Biochemist: This site on bacterial siroheme decarboxylase mixes greasy side chains, charged helices and strands with polar backbone groups. How does a binder make up for the water it displaces from all three?

The target is: MDSKTKKVLSELQDGFKLETKPFTRIAKELNTTEEEVIDIIKDSLNSGIVRRIGLAVRPEKIGFEENALIAWQVSQDKIEEVGEDLAKINEISHCYERDCPPNWPYNLFTMVHTKSAQDLERLIEDIKNKHNLSNYKVYRTKKEFKKTSMRYFND

The starting 86-residue minibinder is: MSPFALVREFPGEGYLYVSSEDVKPSDIKNEEDLKKLARKIAKALVKIIKKMPPSQKKEAIEEAAIALKQLVDLFGKMLKRSKEKN

A model of the two together, with the target as the first chain:
């Protein structure tokens, strides 16, 4: 993937500024034409480098009142299926597997956003029953000290 | 680079995606397809905004309108570029 394509896609990764002519600005920064920027975006969608472009809404704009990290124990033979299924749930913003230190069985982690504690409990019960999971911990957010990046690849 | 890139309205926040998985440039063949896309996304945005606290609805409506306009403009430009190359 060439450097111009990488630069255009990096502008999309963080979203557009709410401005009248974002493609004109991007073209100017890359010393190219708006037409080339649009062609790069179109080709990237067609090739599958970019899976989709759409609108994202912050959870607090839709009234979510409960934020929780849930740590699940999932057997290795089920981890891929469970992880992929949980990643499809609208209330889950992040779903990832991590290596376990000694004596720590929780290997699948979900950041969950619901409107209430009751909705959170209902969602947990649905996941438990669907995937027959019995061992999990719920860590409710008390205070958020930093919210600078919600990137999927923060490493 | 992620294998999918998103139009991200608010970097650093959690995300709920409205209608990103059903649209490719090839799905937009004319202006009527673009209007259908805009209506589909607007309907989804209305459903989401209705769930918001009243104090947030005005700002959410204003931001959603701008973001929808930007998305429609992007696909509109893609449509024009396809016609010019044919």
């Amino acid at each position: 993937m060439d450097s111009k394509t990488k630069k255009v896609l990096s502008e999309l990764q963080d979203g557009f500024k709410l401005e009248t002519k974002p493609f004109t600005r991007i073209a100017k920064e890359l010393n190219t034409t708006e037409e080339e920027v649009i062609d790069i975006i179109k080709d990237s969608l067609n090739s599958g480098i970019v899976r989709r472009i759409g609108l994202a809404v912050r959870p607090e704009k839709i009234g979510f009142e409960e934020n929780a990290l849930i740590a699940w124990q999932v057997s290795q033979d089920k981890i891929e299926e469970v992880g992929e299924d949980l990643a499809k749930i609208n209330e889950i913003s992040h779903c990832y597997e991590r290596d376990c230190p000694p004596n720590w069985p929780y290997n699948l982690f979900t950041m969950v956003h619901t409107k209430s504690a009751q909705d959170l409990e209902r969602l947990i019960e649905d996941i438990k029953n669907k995937h027959n999971l019995s061992n999990y911990k719920v860590y409710r957010t008390k205070k958020e000290f930093k919210k600078t990046s919600m990137r999927y690849f923060n490493d | 680079m992620s294998p999918f890139a998103l139009v991200r309205e608010f970097p650093g926040e959690g995300y709920l995606y409205v209608s990103s998985e059903d649209v490719k440039p090839s799905d937009i063949k004319n202006e009527e397809d673009l209007k259908k896309l805009a209506r589909k996304i607007a309907k989804a945005l209305v459903k989401i905004i209705k769930k918001m606290p009243p104090s947030q609805k005005k700002e959410a409506i204003e931001e959603a309108a701008i973001a929808l306009k930007q998305l429609v403009d992007l696909f509109g430009k893609m449509l024009k570029r396809s016609k010019e190359k044919n």

Structural biologist: Each mutation tests that balance. All structures and outcomes here are computed, not measured. Every variant is built on and compared with the reference, the best design so far.

Biochemist: What does I41T+P53W do?

Structural biologist: Binder Ile41, in the first helix, rests on target Leu55, while loop residue Pro53 has no steady partner. Predicted binding is sharply reduced, with no reliable pose. Lost hydrophobic packing may contribute, but either mutation could be responsible.

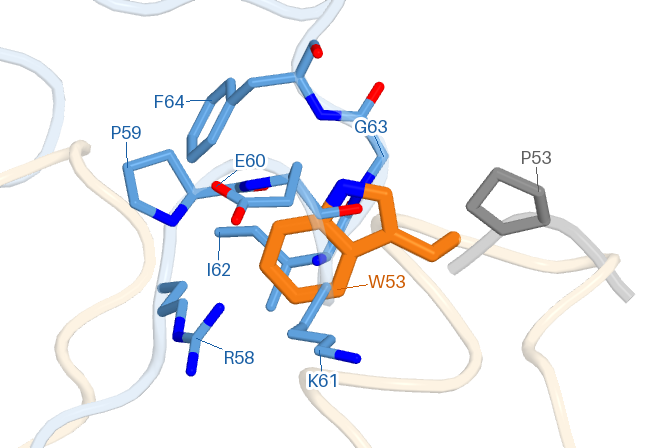
P53W with target Pro59, Lys61 and Ile62, showing the old side chain in gray, the new in orange and the target in blue. Each close-up shows one of several predicted models, with close polar atoms joined by dashes; the text goes by what most predictions agree on, which may be fewer bonds.

Biochemist: And P3L?

Structural biologist: Binder Pro3, in the opening loop, makes no lasting contact. Predicted binding is essentially unchanged, so the reference stays. Leu3 reaches target Val57, but the pose shifts and a backbone hydrogen bond to target Gly54 disappears, perhaps cancelling the gain.

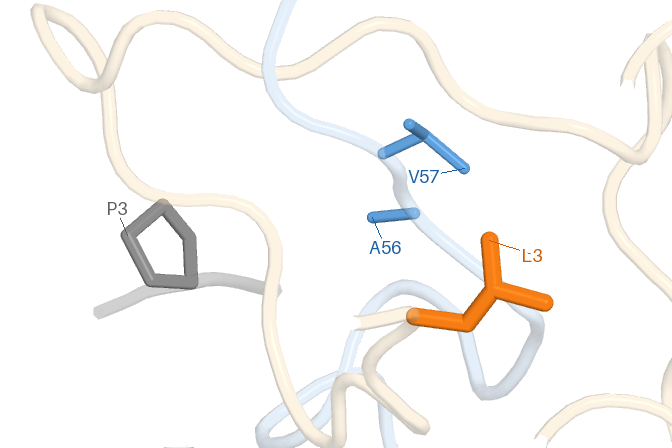
P3L with target Ala56 and Val57.

Biochemist: What about P3L+A5Q?

Structural biologist: Like Pro3, Ala5 in the binder's strand lacks a steady partner. The pair comes out ahead in the prediction and becomes the reference. Leu3 pairs its backbone with target Arg58 and touches Lys61; Gln5 does likewise with target Ala56 and touches Gly15. Since P3L alone is neutral, Gln5 seems to matter, by itself or with Leu3.

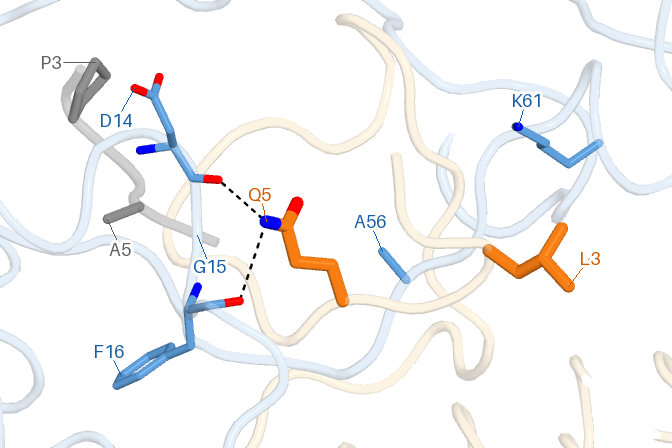
P3L+A5Q with target Gly15, Ala56 and Lys61.

Biochemist: How does L71Y fare?

Structural biologist: Binder Leu71, in the second helix, lies against target Leu55. Predicted affinity increases, and the mutation is kept. Tyr71 retains that contact and adds target Gly54, whose lack of a side chain plausibly leaves room for a ring.

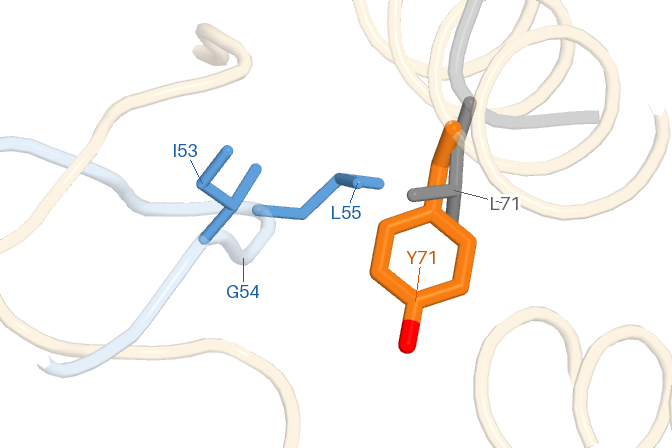
L71Y with target Ile53, Gly54 and Leu55.

Biochemist: What happens with R8I?

Structural biologist: Arg8, on the binder's strand, hydrogen-bonds to the backbone of target Leu12 and Gln13 and leans on Gln13 and Val50. Computed binding goes down steeply, and no convincing complex emerges. Isoleucine's side chain cannot hydrogen-bond, and its branched shape may fit poorly.

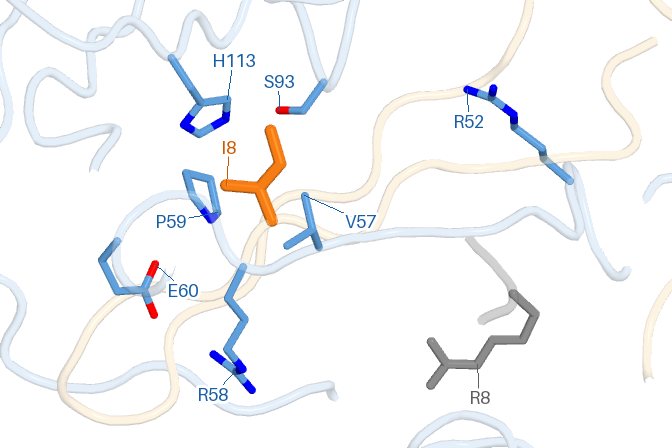
R8I with target Arg52, Val57 and Arg58.

Biochemist: And I66N+K85H?

Structural biologist: In the binder's second helix, Ile66 covers target Leu18, and Lys85 forms a salt bridge with target Asp39 near the like-charged Lys42. This variant comes out behind in the prediction. Asn66 has no steady contact and His85 only grazes Asp39, so either loss could explain it.

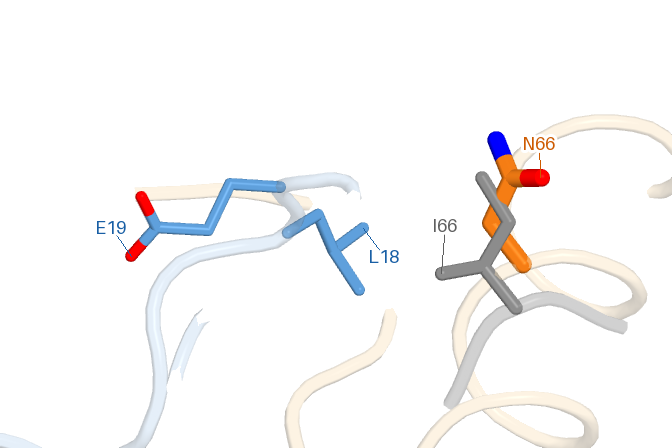
I66N with target Leu18 and Glu19.

Biochemist: What does R8Y+V18P give?

Structural biologist: Binder Arg8 bonds to the backbone of target Leu12 and Gln13; binder Val18, in a loop, pairs its backbone with target Leu55. Predicted affinity decreases. Tyr8 nestles among target Leu9, Leu12, Phe16 and other hydrophobic residues, but Pro18, lacking an amide hydrogen, touches Leu55 without the backbone bond. That loss may outweigh the new packing, though the effects are not separated.

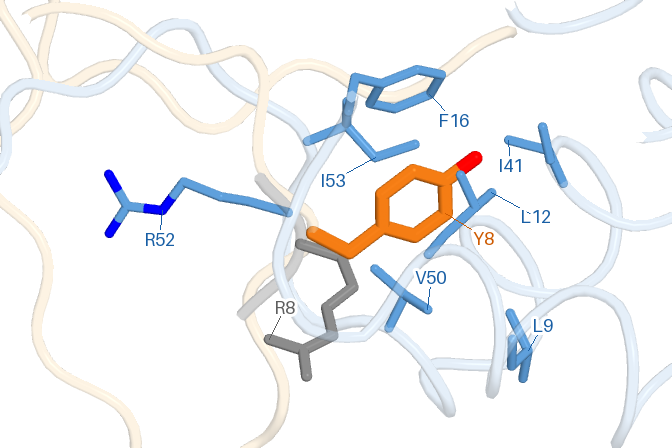
R8Y with target Leu9, Leu12, Phe16 and Ile53.

Biochemist: How about M1E+V7L?

Structural biologist: The binder's terminal Met1 touches target Arg58 and bonds through its backbone to Lys61. Its strand residue Val7 pairs with target Gly54 and touches Ala56. Predicted binding is greatly reduced, leaving the placement uncertain. Leucine favors strands less than valine does, which might matter, but Glu1 could equally be the cause.

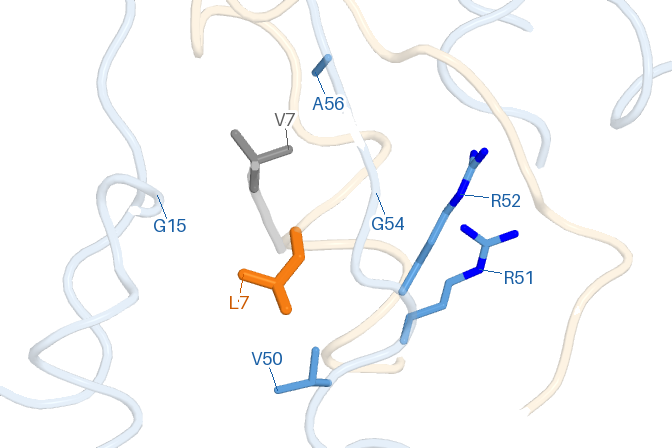
V7L with target Gly54 and Ala56.

Biochemist: And F4R+A67L?

Structural biologist: Phe4 in the binder's strand sits on target Val57, and Ala67 in its second helix on target Leu55. The pair is expected to hurt badly, and no dependable pose remains. Burying a charge or crowding alanine's small space could each account for that.

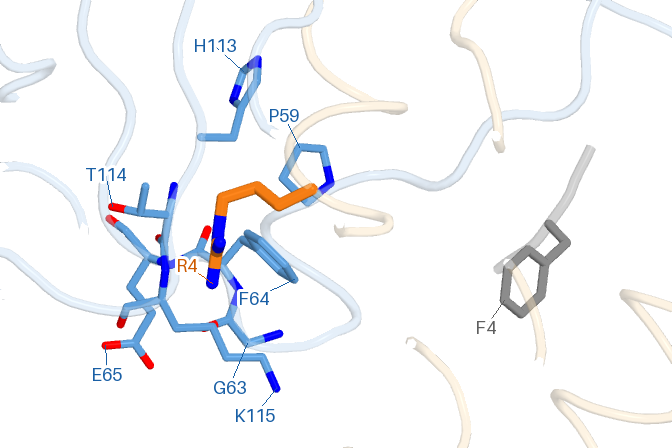
F4R with target Pro59, Phe64 and Glu65.

Biochemist: What about F4L+P11M?

Structural biologist: Binder Phe4 contacts target Val57, while the binder's loop residue Pro11 just brushes target Tyr152. Computed binding goes far down, without a trustworthy arrangement. Leucine may be a poor substitute for the ring, or the loop may need proline's stiffness.

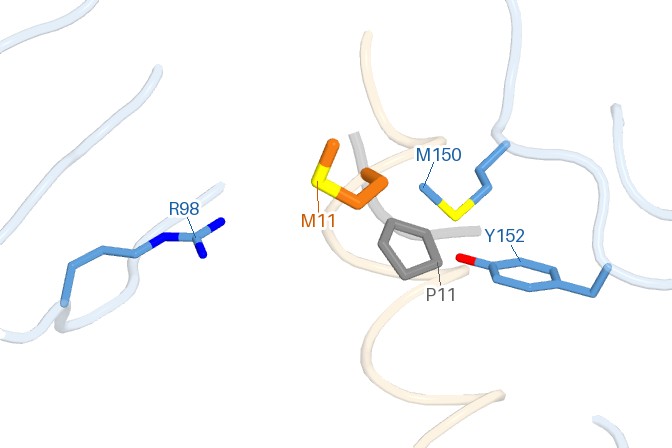
P11M with target Met150 and Tyr152.

Biochemist: What does M78T change?

Structural biologist: Binder Met78 reaches from the second helix to target Ile38, Lys42 and Leu45. Predicted affinity decreases sharply. Thr78 touches and hydrogen-bonds to Lys42 but loses the other two, and binder Lys85 loses its salt bridge. A short polar side chain apparently cannot replace methionine's hydrophobic reach.

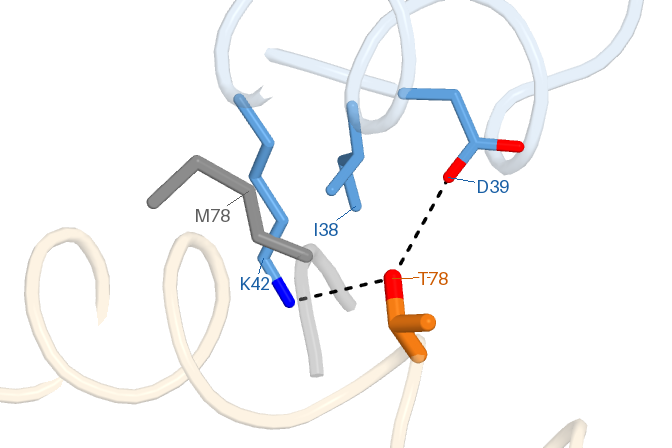
M78T with target Ile38, Asp39 and Lys42.

Biochemist: And S2K+R8H?

Structural biologist: Binder Ser2, in the opening loop, touches target Leu18, and Arg8 has its bonds to the target backbone. Predicted binding is about unchanged, and the reference stands. Lys2 keeps Leu18 and bonds to the backbone of target Phe16, while His8 lies against target Leu12, Gln13 and Val50. Arginine's bonds thus seem replaceable, although Lys2 may be compensating.

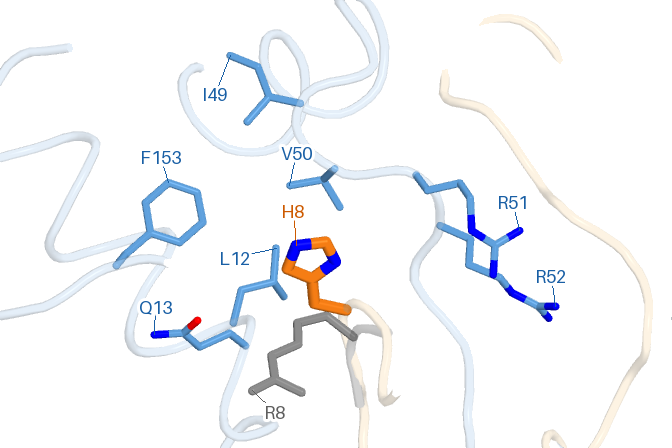
R8H with target Leu12, Gln13 and Val50.

Biochemist: How does Y17L do?

Structural biologist: The binder's loop residue Tyr17 spreads over target Arg52, Gly54 and Ala56. The mutation is expected to hurt. Leu17 only skims that strand, suggesting that a broad ring covers it better.

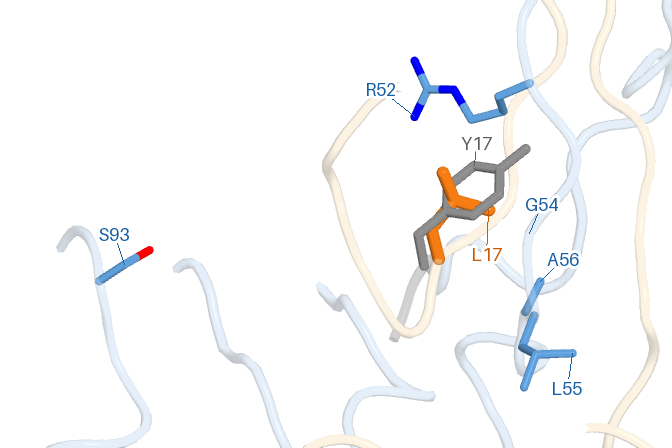
Y17L with target Arg52, Gly54 and Ala56.

Biochemist: And L6Y?

Structural biologist: Leu6, in the binder's strand, pairs its backbone with target Phe16 and fits against Phe16, Ile53 and Gly54. Computed binding goes down. Tyr6 keeps only a faint contact with Gly54, probably because it is too bulky to sit where leucine does.

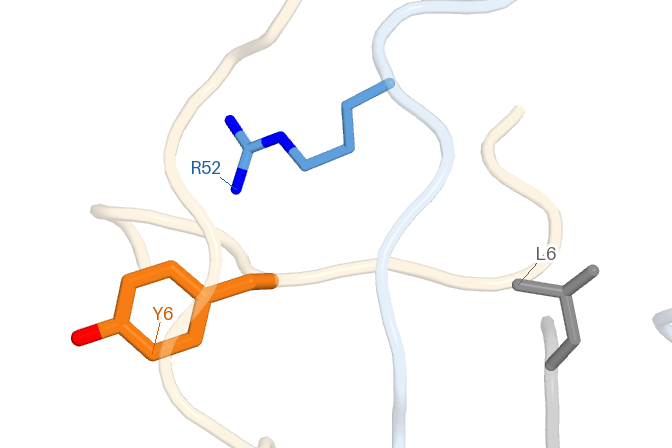
L6Y with target Arg52.

Biochemist: What comes of S19E+M52K?

Structural biologist: Both sit in binder loops: Ser19 bonds through its backbone to target Arg52, and Met52 scarcely reaches target Ile62. The variant comes out far behind in the prediction, with no settled pose. These modest contacts do not explain so large an effect.

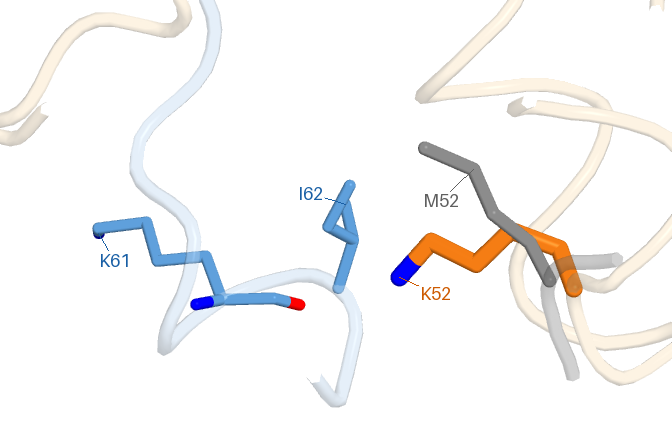
M52K with target Lys61 and Ile62.

Biochemist: What about F4A+K51Y?

Structural biologist: Binder Phe4 rests on target Val57; binder Lys51, in the first helix, hardly meets target Lys115. Predicted binding is strongly reduced, and the binder cannot be placed reliably. Every variant replacing Phe4 shares this fate, which implicates the ring, although each carries a second mutation.

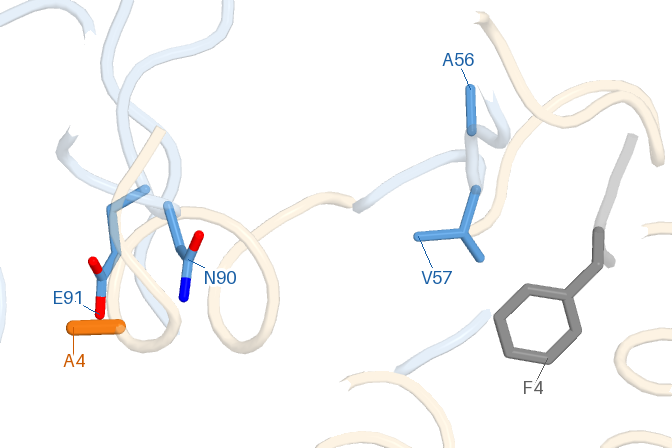
F4A with target Ala56 and Val57.

Biochemist: And R8L?

Structural biologist: Binder Arg8, again, engages target Leu12, Gln13 and Val50. Predicted affinity decreases steeply, with no credible pose. Leucine and isoleucine both fare worse than the paired variants carrying histidine or tyrosine, so this position may prefer a flat group with some polarity.

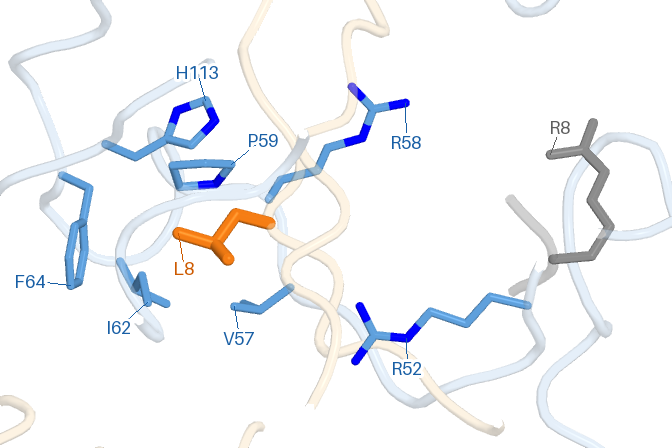
R8L with target Arg52, Val57 and Arg58.

Biochemist: What does S2P+L16N do?

Structural biologist: Binder Ser2 touches target Leu18. Leu16, in a binder loop, pairs its backbone with target Val57 and contacts Pro59 and Phe64. Predicted binding is greatly improved, making this the reference. Pro2 keeps Leu18 and adds a backbone hydrogen bond to target Arg58, while Asn16 keeps Val57 and Pro59 but releases Phe64. Binder Leu3 also gains backbone pairing with Arg58 and contact with target Ile62. Proline may hold the opening loop in a suitable shape, but neither mutation is tested alone.

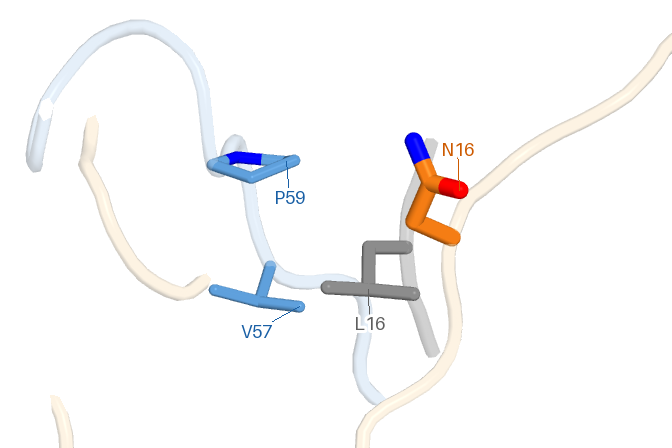
L16N with target Val57 and Pro59.

Biochemist: Which design is best overall?

Structural biologist: That one, carrying S2P+P3L+A5Q+L16N+L71Y. It comes out far ahead of the start in the prediction, with a confidently modelled interface.

Its sequence is: MPLFQLVREFPGEGYNYVSSEDVKPSDIKNEEDLKKLARKIAKALVKIIKKMPPSQKKEAIEEAAIALKQYVDLFGKMLKRSKEKN

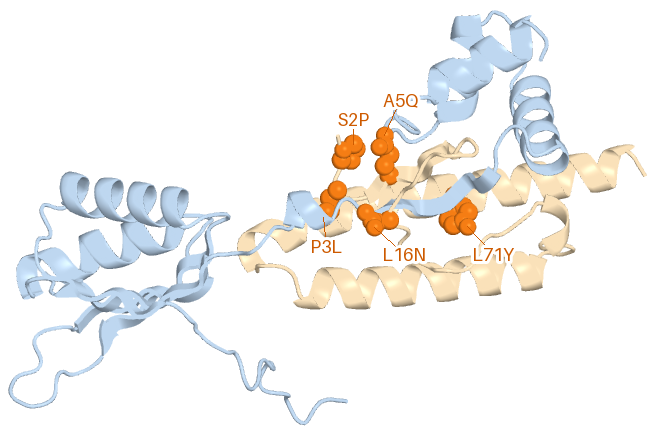
The final complex, with the target pale blue, the binder pale orange and side chains that differ from the start as orange spheres.

Biochemist: So what does this target want from a binder?

Structural biologist: The predictions favor backbone pairing along target Arg51 to Arg58, supplied by binder positions 3, 5, 7, 9, 16 and 18. Around that framework, they favor binder leucine at 6, tyrosine at 17 and 71, arginine or perhaps histidine at 8, and probably phenylalanine at 4. Leu3 with Gln5, and Pro2 with Asn16, are favored as pairs.

On the binder's second helix, they favor a long hydrophobic side chain at 78 to reach target Ile38 and Leu45, and possibly a hydrophobic one at 66 over target Leu18. Binder Lys77 and Arg81 add modelled salt bridges to target Glu34 and Asp39.

The predictions argue against leucine or isoleucine at binder position 8, a bulky ring at 6, leucine at 17 and a short polar residue at 78. More tentatively, they warn against proline at 18, where the backbone pairs with the target.